The target was a PqqD family protein from Pseudomonadota.

Target sequence: MSFDRIRRAFADGRLTANPLDDGSGVVLDTAGERLLTMNATGMALVQAIEAGTTDEAALTEVLTSRFEVDQERALADLRQFVERLVEALN

Starting nanobody, numbered sequentially along the chain: QVQLVESGGSLVQPGGSLRLSCAASGRISSDYLVGWFRQAPGKEREFVAAIILRDNRTNYADSAKGRFTLSRDNTKNTVYLQMNSLKPDDTAVYYCAAVEHGPSDMISEGETYWGQGTQVTVSS

The predicted pose of the binder on its target:
């Protein structure tokens, strides 16, 4: 499952999340020697996944409860985020 | 296109200080984040500190807080890392990196520019 793959990548140190003062952040991809930059919405998802939230509905609620976005848009954003992050792991 | 050159790495005794420089050739716009990372032998590269050039906001790894300070000189296109109270565990190759910091996307994969690294060794 893609969410579990992302969570394991953080747990294994393949990806390391580094928040900045404004809620945005930088994720270091240690195998690819690359930086992925994220806005506050993306960092909220990373932090939730690192904390063990890997359920799509729960992650969608992270977006709708913290940001001004409806459920349909939040689900679409989450899926696009996961797709891009999984592609970076490949 | 950006090229980064680190300098200032040296052998120092525990408790000593060093100032590392990251000089950029070419233009680094305010849309960039510049960060310092380090890699000790047998370990993965890890975050040390970063600065967003648009507004000089910074963050530091827990291992660096209170001991390391970022600054920059816009006239020289250079970011500095002042490292105080150095410990043997700080021994590593220190790398400077630059990447565009895009504000609108949840995730951005802009090209990452890395320097060649500068060796810092803290040993008695």
């Amino acid at each position: 499952m893609s969410f579990d793959r992302i969570r394991r990548a953080f747990a294994d140190g393949r990806l390391t999340a580094n928040p900045l003062d404004d809620g945005s952040g930088v994720v270091l991809d240690t195998a690819g020697e690359r930086l992925l930059t994220m806005n506050a919405t993306g960092m909220a998802l990373v932090q939730a996944i690192e904390a063990g939230t890997t359920d799509e509905a729960a992650l969608t609620e992270v977006l709708t409860s913290r940001f001004e976005v409806d459920q349909e848009r939040a689900l679409a954003d989450l899926r696009q985020f996961v797709e891009r992050l999984v592609e970076a792991l490949n | 296109q950006v090229q980064l050159v680190e300098s200032g790495g040296s052998l120092v005794q525990p408790g000593g200080s060093l100032r590392l420089s990251c000089a950029a050739s070419g233009r680094i716009s305010s849309d960039y984040l510049v960060g310092w990372f380090r890699q000790a032998p047998g370990k993965e590269r890890e975050f040390v500190a970063a600065i967003i050039l648009r507004d000089n906001r910074t963050n530091y790894a827990d291992s660096a807080k209170g001991r390391f300070t970022l600054s920059r000189d816009n006239t020289k296109n250079t970011v500095y890392l002042q490292m105080n109270s150095l410990k043997p565990d700080d021994t590593a190759v220190y790398y400077c990196a630059a990447v565009e910091h895009g504000p609108s996307d949840m995730i951005s994969e802009g090209e990452t520019y890395w320097g060649q690294g500068t060796q810092v060794t803290v040993s008695s």

All structures and binding outcomes here came from prediction, and none was measured.

In trial 1, the mutation E109V was predicted to help binding. Glu109, in the binder's CDR3 loop, had rested against the target's Leu36. Valine kept that contact and also reached the target's Ala88, although the binder's Ile107 lost a backbone hydrogen bond to the target's Arg84. Leucine and alanine offer a carboxylate no partner, so a small uncharged side chain probably suited this spot better. The variant became the best design so far.

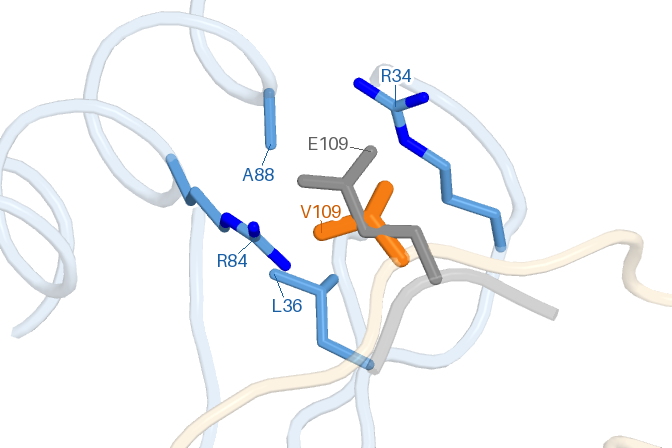
E109V, with the old side chain in gray, the new one in orange and the target's Arg34, Leu36, Arg84 and Ala88 in blue. Only one of the repeated predictions is pictured each time, with dashes for its possible hydrogen bonds; some don't hold up in repeat predictions, and the text doesn't count them.

The predicted outcome of V34M, in trial 2, was no real change in binding. Neither valine nor methionine at this CDR1 position made lasting contact with the target, so the longer side chain had little to offer. The binder's Val109 slipped away from the target's Ala88 at no evident cost. Val34 was retained.

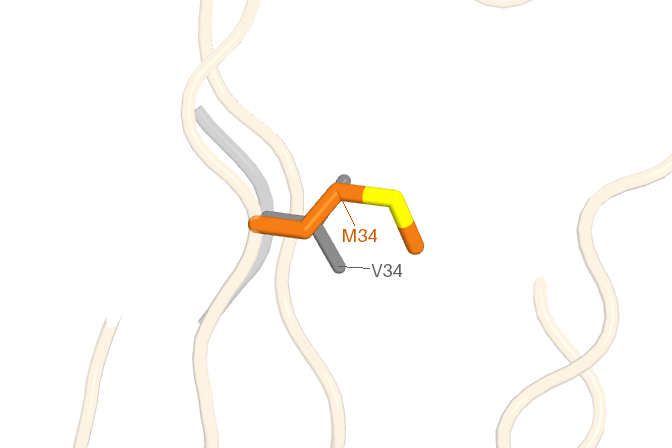
V34M, with no target residue close enough to be drawn.

Trial 3 made two mutations in CDR3, S104I and G110R, and the computed result for binding was no change. Residue 104 hydrogen-bonded to the target's Asn39 through its backbone, which isoleucine could do as well as serine. Residue 110 only grazed the target's Leu35, whether glycine or arginine. Elsewhere, the binder's Glu100 lost a backbone hydrogen bond to the target's Thr37, and Val109 again left the target's Ala88. Neither mutation was kept.

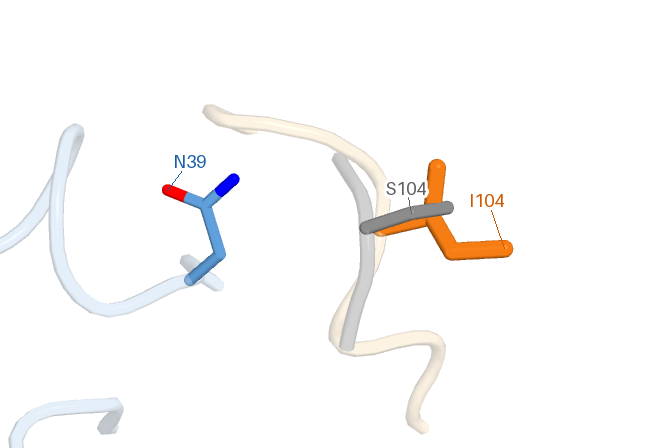
S104I, shown with the target's Asn39.

In trial 4, CDR3 was changed by H101F and S104N, and predicted binding was enhanced. The binder's His101 had hydrogen-bonded to the target's Ser24 and leaned on Thr37. Phenylalanine gave up the hydrogen bond but lay against both residues and the target's Leu20 as well. Asn104 simply continued the backbone bond to the target's Asn39, and the same two contacts were lost as in trial 3. Broader nonpolar packing by the ring was a plausible cause, but the mutations were not tested separately. Both entered the best design so far.

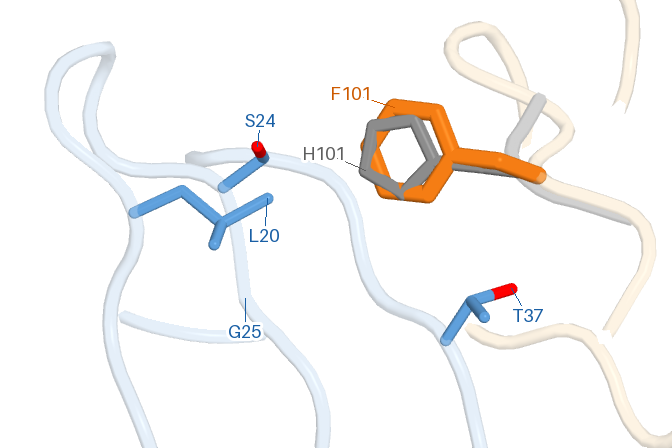
H101F, shown with the target's Leu20, Ser24, Gly25 and Thr37.

Introduced together in trial 5, L33V and I107F were a large setback for predicted binding. Shortening Leu33 in CDR1 left it almost out of reach of the target's Val26. In CDR3, Ile107 had sat among the target's Met38, Phe81, Arg84 and Leu85, and phenylalanine added Leu36 and Ala88 to these. A few contacts formed elsewhere, but the binder's Phe101, Asn104 and Met106 lost theirs with the target's Leu20, Asn39 and Leu45, respectively. The ring may have been too bulky and displaced the loop, though L33V could have shared the blame. Both were discarded.

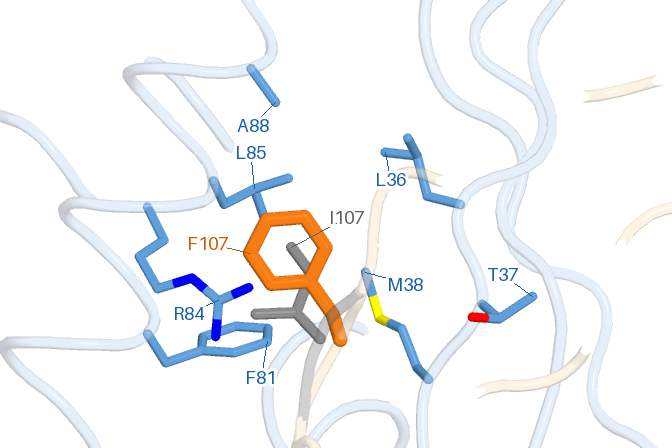
I107F, shown with the target's Leu36, Met38, Phe81, Arg84, Leu85 and Ala88.

In trial 6, the N104D variant's predicted affinity for the target was maintained. Aspartate made the same backbone hydrogen bond to the target's Asn39 that serine, isoleucine and asparagine had made. This tolerance suggested that the side chain mattered little here, and pointed indirectly to Phe101 as the source of the earlier gain. Asn104 stayed.

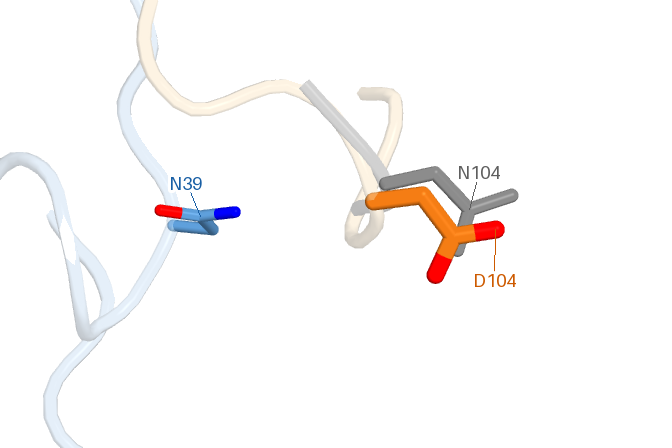
N104D, shown with the target's Asn39.

Trial 7 tested I107Q, which hindered binding in the prediction. Glutamine touched the same target residues as isoleucine, Met38, Phe81, Arg84 and Leu85, and hydrogen-bonded to the backbone of Phe81 in place of the earlier bond to Arg84. Next door, the binder's Met106 lost the target's Leu45. Burying an amide means stripping water from it, a cost that the new bond probably could not repay in such nonpolar surroundings. Ile107 was retained.

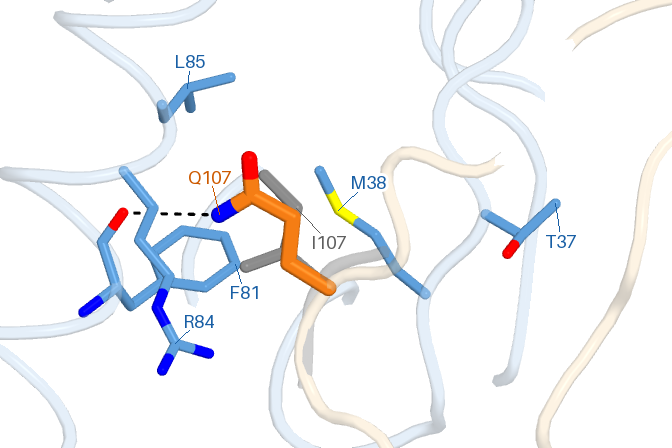
I107Q, shown with the target's Thr37, Met38, Phe81, Arg84 and Leu85.

The outcome of P103V, in trial 8, was no appreciable shift in modelled binding. Proline and valine alike only brushed the target's Asn39. Proline restricts a backbone, but CDR3 apparently did not depend on that restraint here. The mutation was not carried forward.

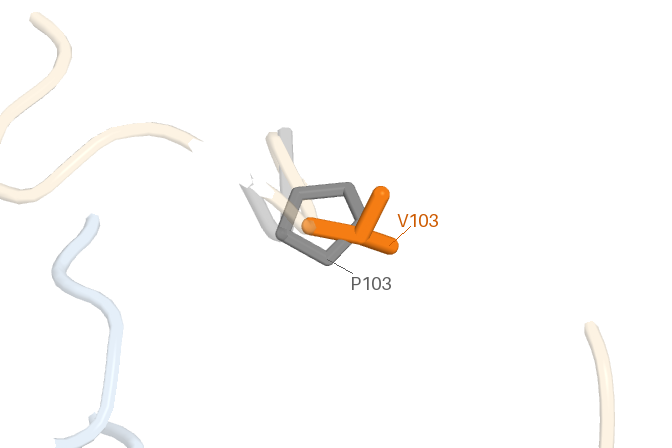
P103V, with no target residue near enough to appear.

Two mutations were made in trial 9, A50R in CDR2 and G110T in CDR3, and predicted binding declined. Ala50 had scarcely reached the target's Leu20. Arginine pressed against it, while the binder's Ile52 lost that same leucine and Leu33 lost the target's Val26. Thr110 remained as marginal to the target's Leu35 as glycine had been. A long, charged side chain crowding out nonpolar contacts was the likelier explanation, although the pair was not separated. Neither was kept.

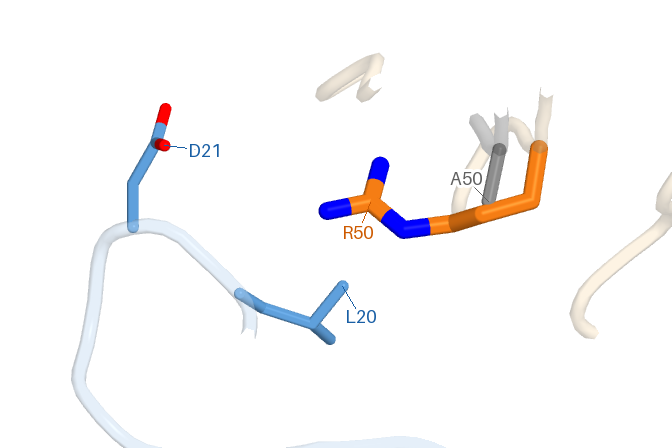
A50R, shown with the target's Leu20 and Asp21.

In trial 10, the binder was changed by S108Y, with no net effect on computed binding. This CDR3 residue formed a main-chain hydrogen bond with the backbone of the target's Thr37, part of a β-strand. Tyrosine preserved the bond, but its ring found no steady partner. The neighboring Ile107 picked up the target's Leu36 without evident benefit, and Ser108 stayed for the time being.

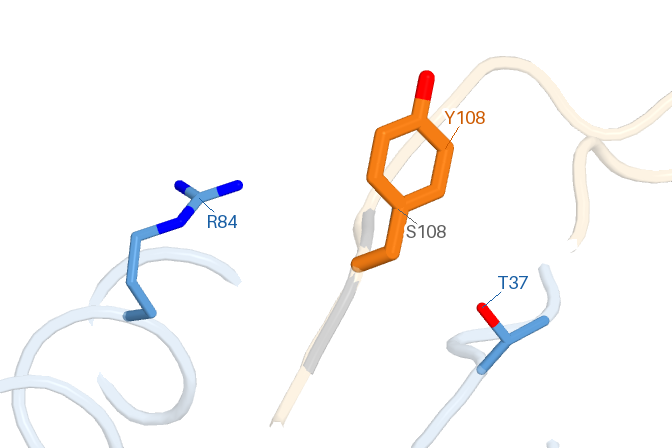
S108Y, shown with the target's Thr37 and Arg84.

Introduced into CDR3 in trial 11, P103A and M106F were a setback for predicted binding. Ala103, like proline, hardly met the target's Asn39. Met106 had reached across the target's Thr41, Gly42, Leu45, Asp77 and Phe81, and phenylalanine kept only Thr41 and Asp77. It did form a backbone bond with the target's Asn39, and the binder's Ile107 gained the target's Leu36. Since position 103 had already tolerated valine, the likelier cause was a rigid ring failing to fit where flexible methionine had, though M106F was not tested alone. Both were dropped.

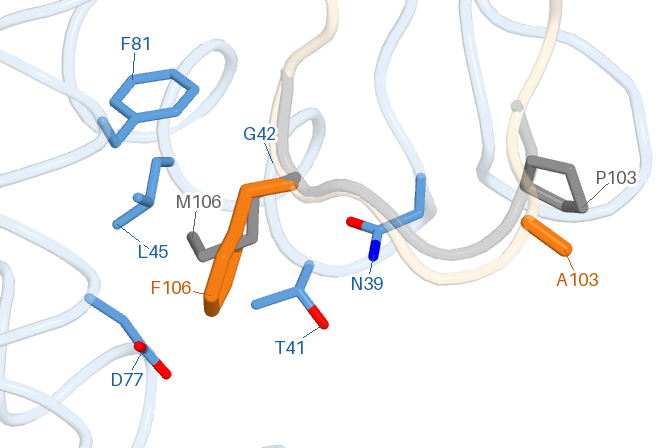
M106F and P103A, shown with the target's Asn39, Thr41, Gly42, Leu45, Asp77 and Phe81.

In trial 12, the S108V variant's predicted affinity increased. Valine made the same backbone bond to the target's Thr37 as serine, and the differences lay around it. The binder's Glu100 regained its backbone bond to Thr37, Val109 returned to the target's Ala88, and Pro103 replaced Asn104 in bonding to the target's Asn39. The binder's Glu44 and Phe101 lost the target's Thr30 and Leu20, respectively. Valine branches at its β-carbon, unlike serine or tyrosine, and may have steadied an extended backbone against the target's strand. This became the best design so far.

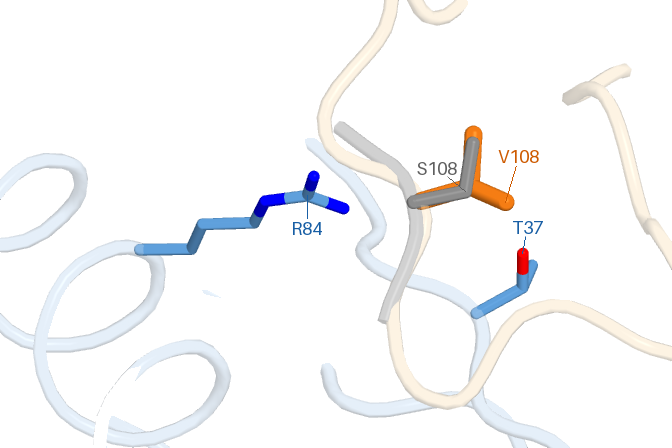
S108V, shown with the target's Thr37 and Arg84.

For trial 13, the mutation was T58P in CDR2, and it helped modelled binding. Both residues merely skimmed the target's Asp21. The binder's Asn59 moved its hydrogen bond from the backbone of the target's Pro19 to that of Asp21, and Glu44 recovered the target's Thr30. Less favorably, the binder's Arg57 stopped packing against the target's Asp22, and the binder's Asp55 came near that like charge. These mixed contacts did not explain the gain, though proline may have stiffened the loop in a useful shape. Pro58 joined the best design so far.

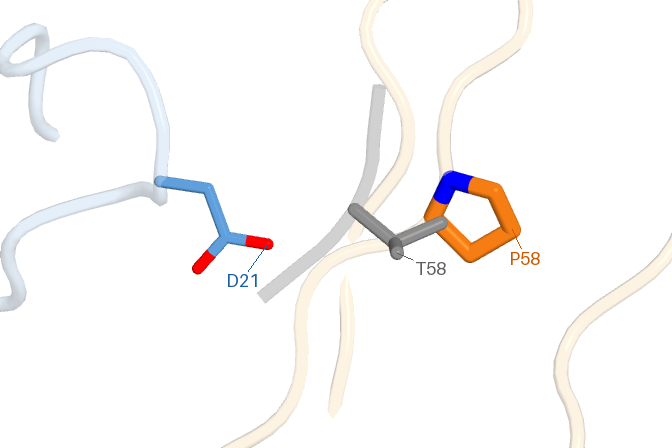
T58P, shown with the target's Asp21.

The computed outcome of I52M, in trial 14, was essentially unchanged binding. Ile52 in CDR2 had rested on the target's Leu20, whereas methionine made only glancing contact with Leu20, Asp22 and Ser24. The binder's Leu33 replaced its Phe47 against the target's Val26, and the binder's Asp55 moved away from Asp22. Small gains and losses may have cancelled. Ile52 was retained.

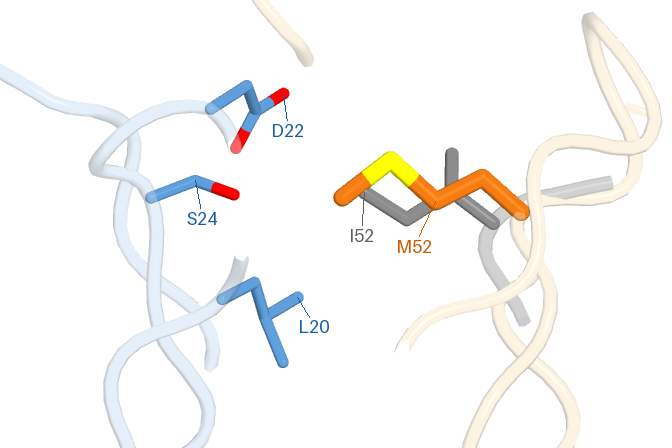
I52M, shown with the target's Leu20, Asp22 and Ser24.

Trial 15 made the mutation P103T in CDR3, and the predicted result for binding was no change. Threonine kept proline's backbone hydrogen bond to the target's Asn39, as expected of a bond that needs no particular side chain. The binder's Met106 additionally reached the target's Leu63, to no clear advantage. Pro103 stayed.

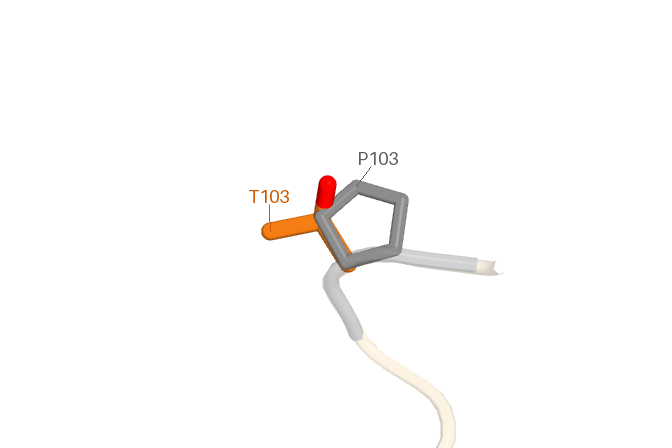
P103T, with no target residue within drawing range.

The binder was changed by I107A in trial 16, and predicted binding was impaired. Alanine still touched the target's Met38 and Phe81 but no longer packed against Arg84 or Leu85. A backbone bond to Arg84 did not compensate, nor did new contacts from the binder's Met106 and Val109 to the target's Leu63 and Arg84, respectively. A methyl group probably left the pocket underfilled, so nonpolar character alone seemed insufficient. Ile107 again remained.

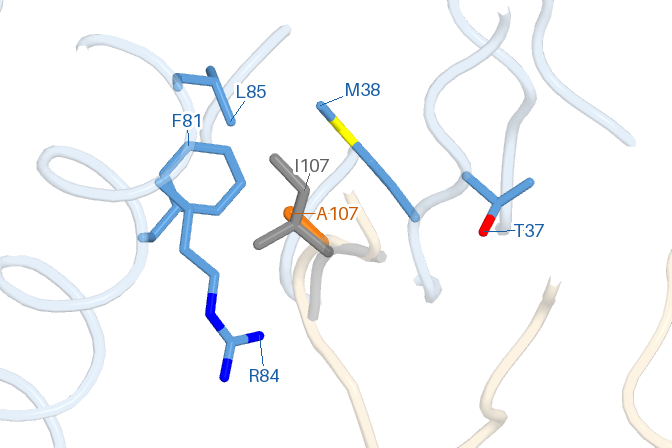
I107A, shown with the target's Thr37, Met38, Phe81, Arg84 and Leu85.

Introduced in trial 17, V109T was neutral for computed binding. Threonine, shaped much like valine but bearing a hydroxyl, held the target's Leu36 and let go of Ala88. This suggested that the gain in trial 1 owed more to replacing a long, charged glutamate with a compact residue than to touching Ala88. Val109 was kept.

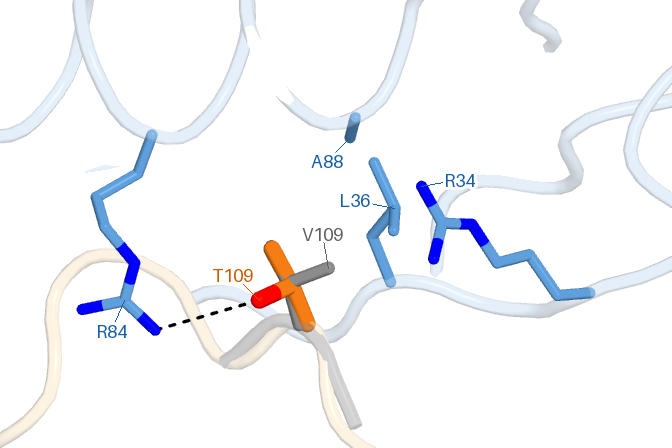
V109T, shown with the target's Arg34, Leu36, Arg84 and Ala88.

In trial 18, the N59D variant's modelled affinity held steady. Like asparagine, aspartate at this CDR2 position lay against the target's Leu20 and hydrogen-bonded to the backbone of Asp21. It also packed against Asp21, bringing two negative charges together, so any benefit from closer contact may have been offset by repulsion. Asn59 was retained.

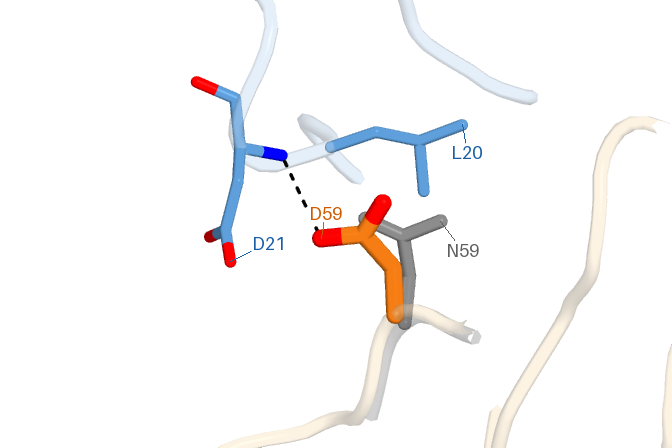
N59D, shown with the target's Leu20 and Asp21.

In trial 19, M106I was predicted to be binding-neutral. Isoleucine kept methionine's contacts with the target's Thr41, Gly42, Asp77 and Phe81 and lost only Leu45. Phenylalanine had lost Gly42 and Phe81 as well, so an aliphatic side chain covering those two seemed to matter more than reaching Leu45. Met106 stayed.

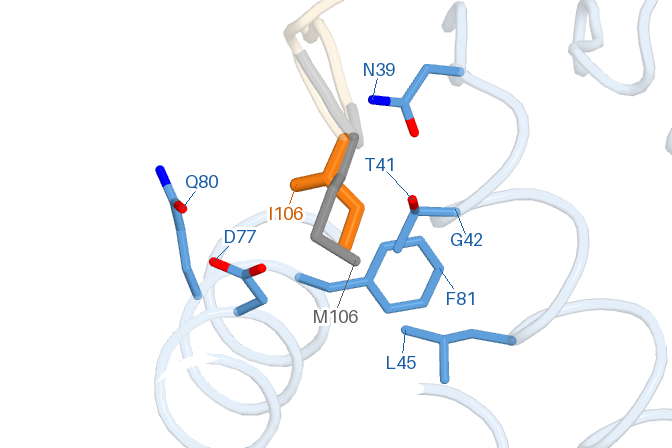
M106I, shown with the target's Asn39, Thr41, Gly42, Leu45, Asp77, Gln80 and Phe81.

The best design overall was the one from trial 13, carrying T58P, H101F, S104N, S108V and E109V. It was predicted to bind far better than the starting nanobody, and its interface was modelled with confidence.

Final sequence: QVQLVESGGSLVQPGGSLRLSCAASGRISSDYLVGWFRQAPGKEREFVAAIILRDNRPNYADSAKGRFTLSRDNTKNTVYLQMNSLKPDDTAVYYCAAVEFGPNDMIVVGETYWGQGTQVTVSS

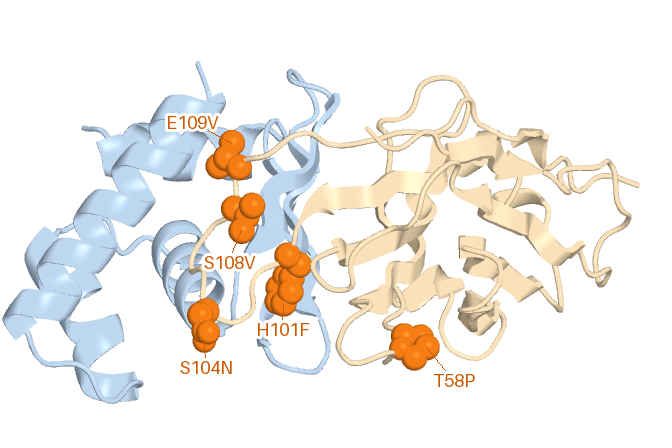
The final complex, with the target in pale blue, the binder in pale orange and the side chains that differ from the start as orange spheres.

The predictions favored a binder whose CDR3 ran along the target's surface from Leu35 to Asn39, secured by backbone hydrogen bonds, with two aliphatic side chains set against the nearby helices. Binder position 107, among the target's Met38, Phe81, Arg84 and Leu85, was the most demanding and did best with isoleucine. Position 106 accepted methionine or isoleucine over the target's Gly42 and Phe81. Valine was favored at 108, and a compact, uncharged valine or threonine at 109 beside the target's Leu36. Phenylalanine at 101, over the target's Ser24 and Thr37, probably contributed, while 103 and 104 tolerated varied side chains.

Outside CDR3, the models favored proline at binder position 58. The binder's Ile52 and Asn59 covered the target's Leu20, and its Arg57 formed a salt bridge with the target's Asp22. The framework residues Phe37, Phe47 and Trp114, never varied, together covered the target's Val26, Leu28 and Leu35.

The predictions argued against a polar or undersized residue at binder position 107 and against glutamate at 109. Aromatic rings at 106 or 107 and arginine at 50 were also disfavored, with less certainty because each came with a second mutation. Extra contacts did not reliably improve predicted binding, and what this target appeared to reward was a side chain of suitable size and polarity that left its neighbors well seated.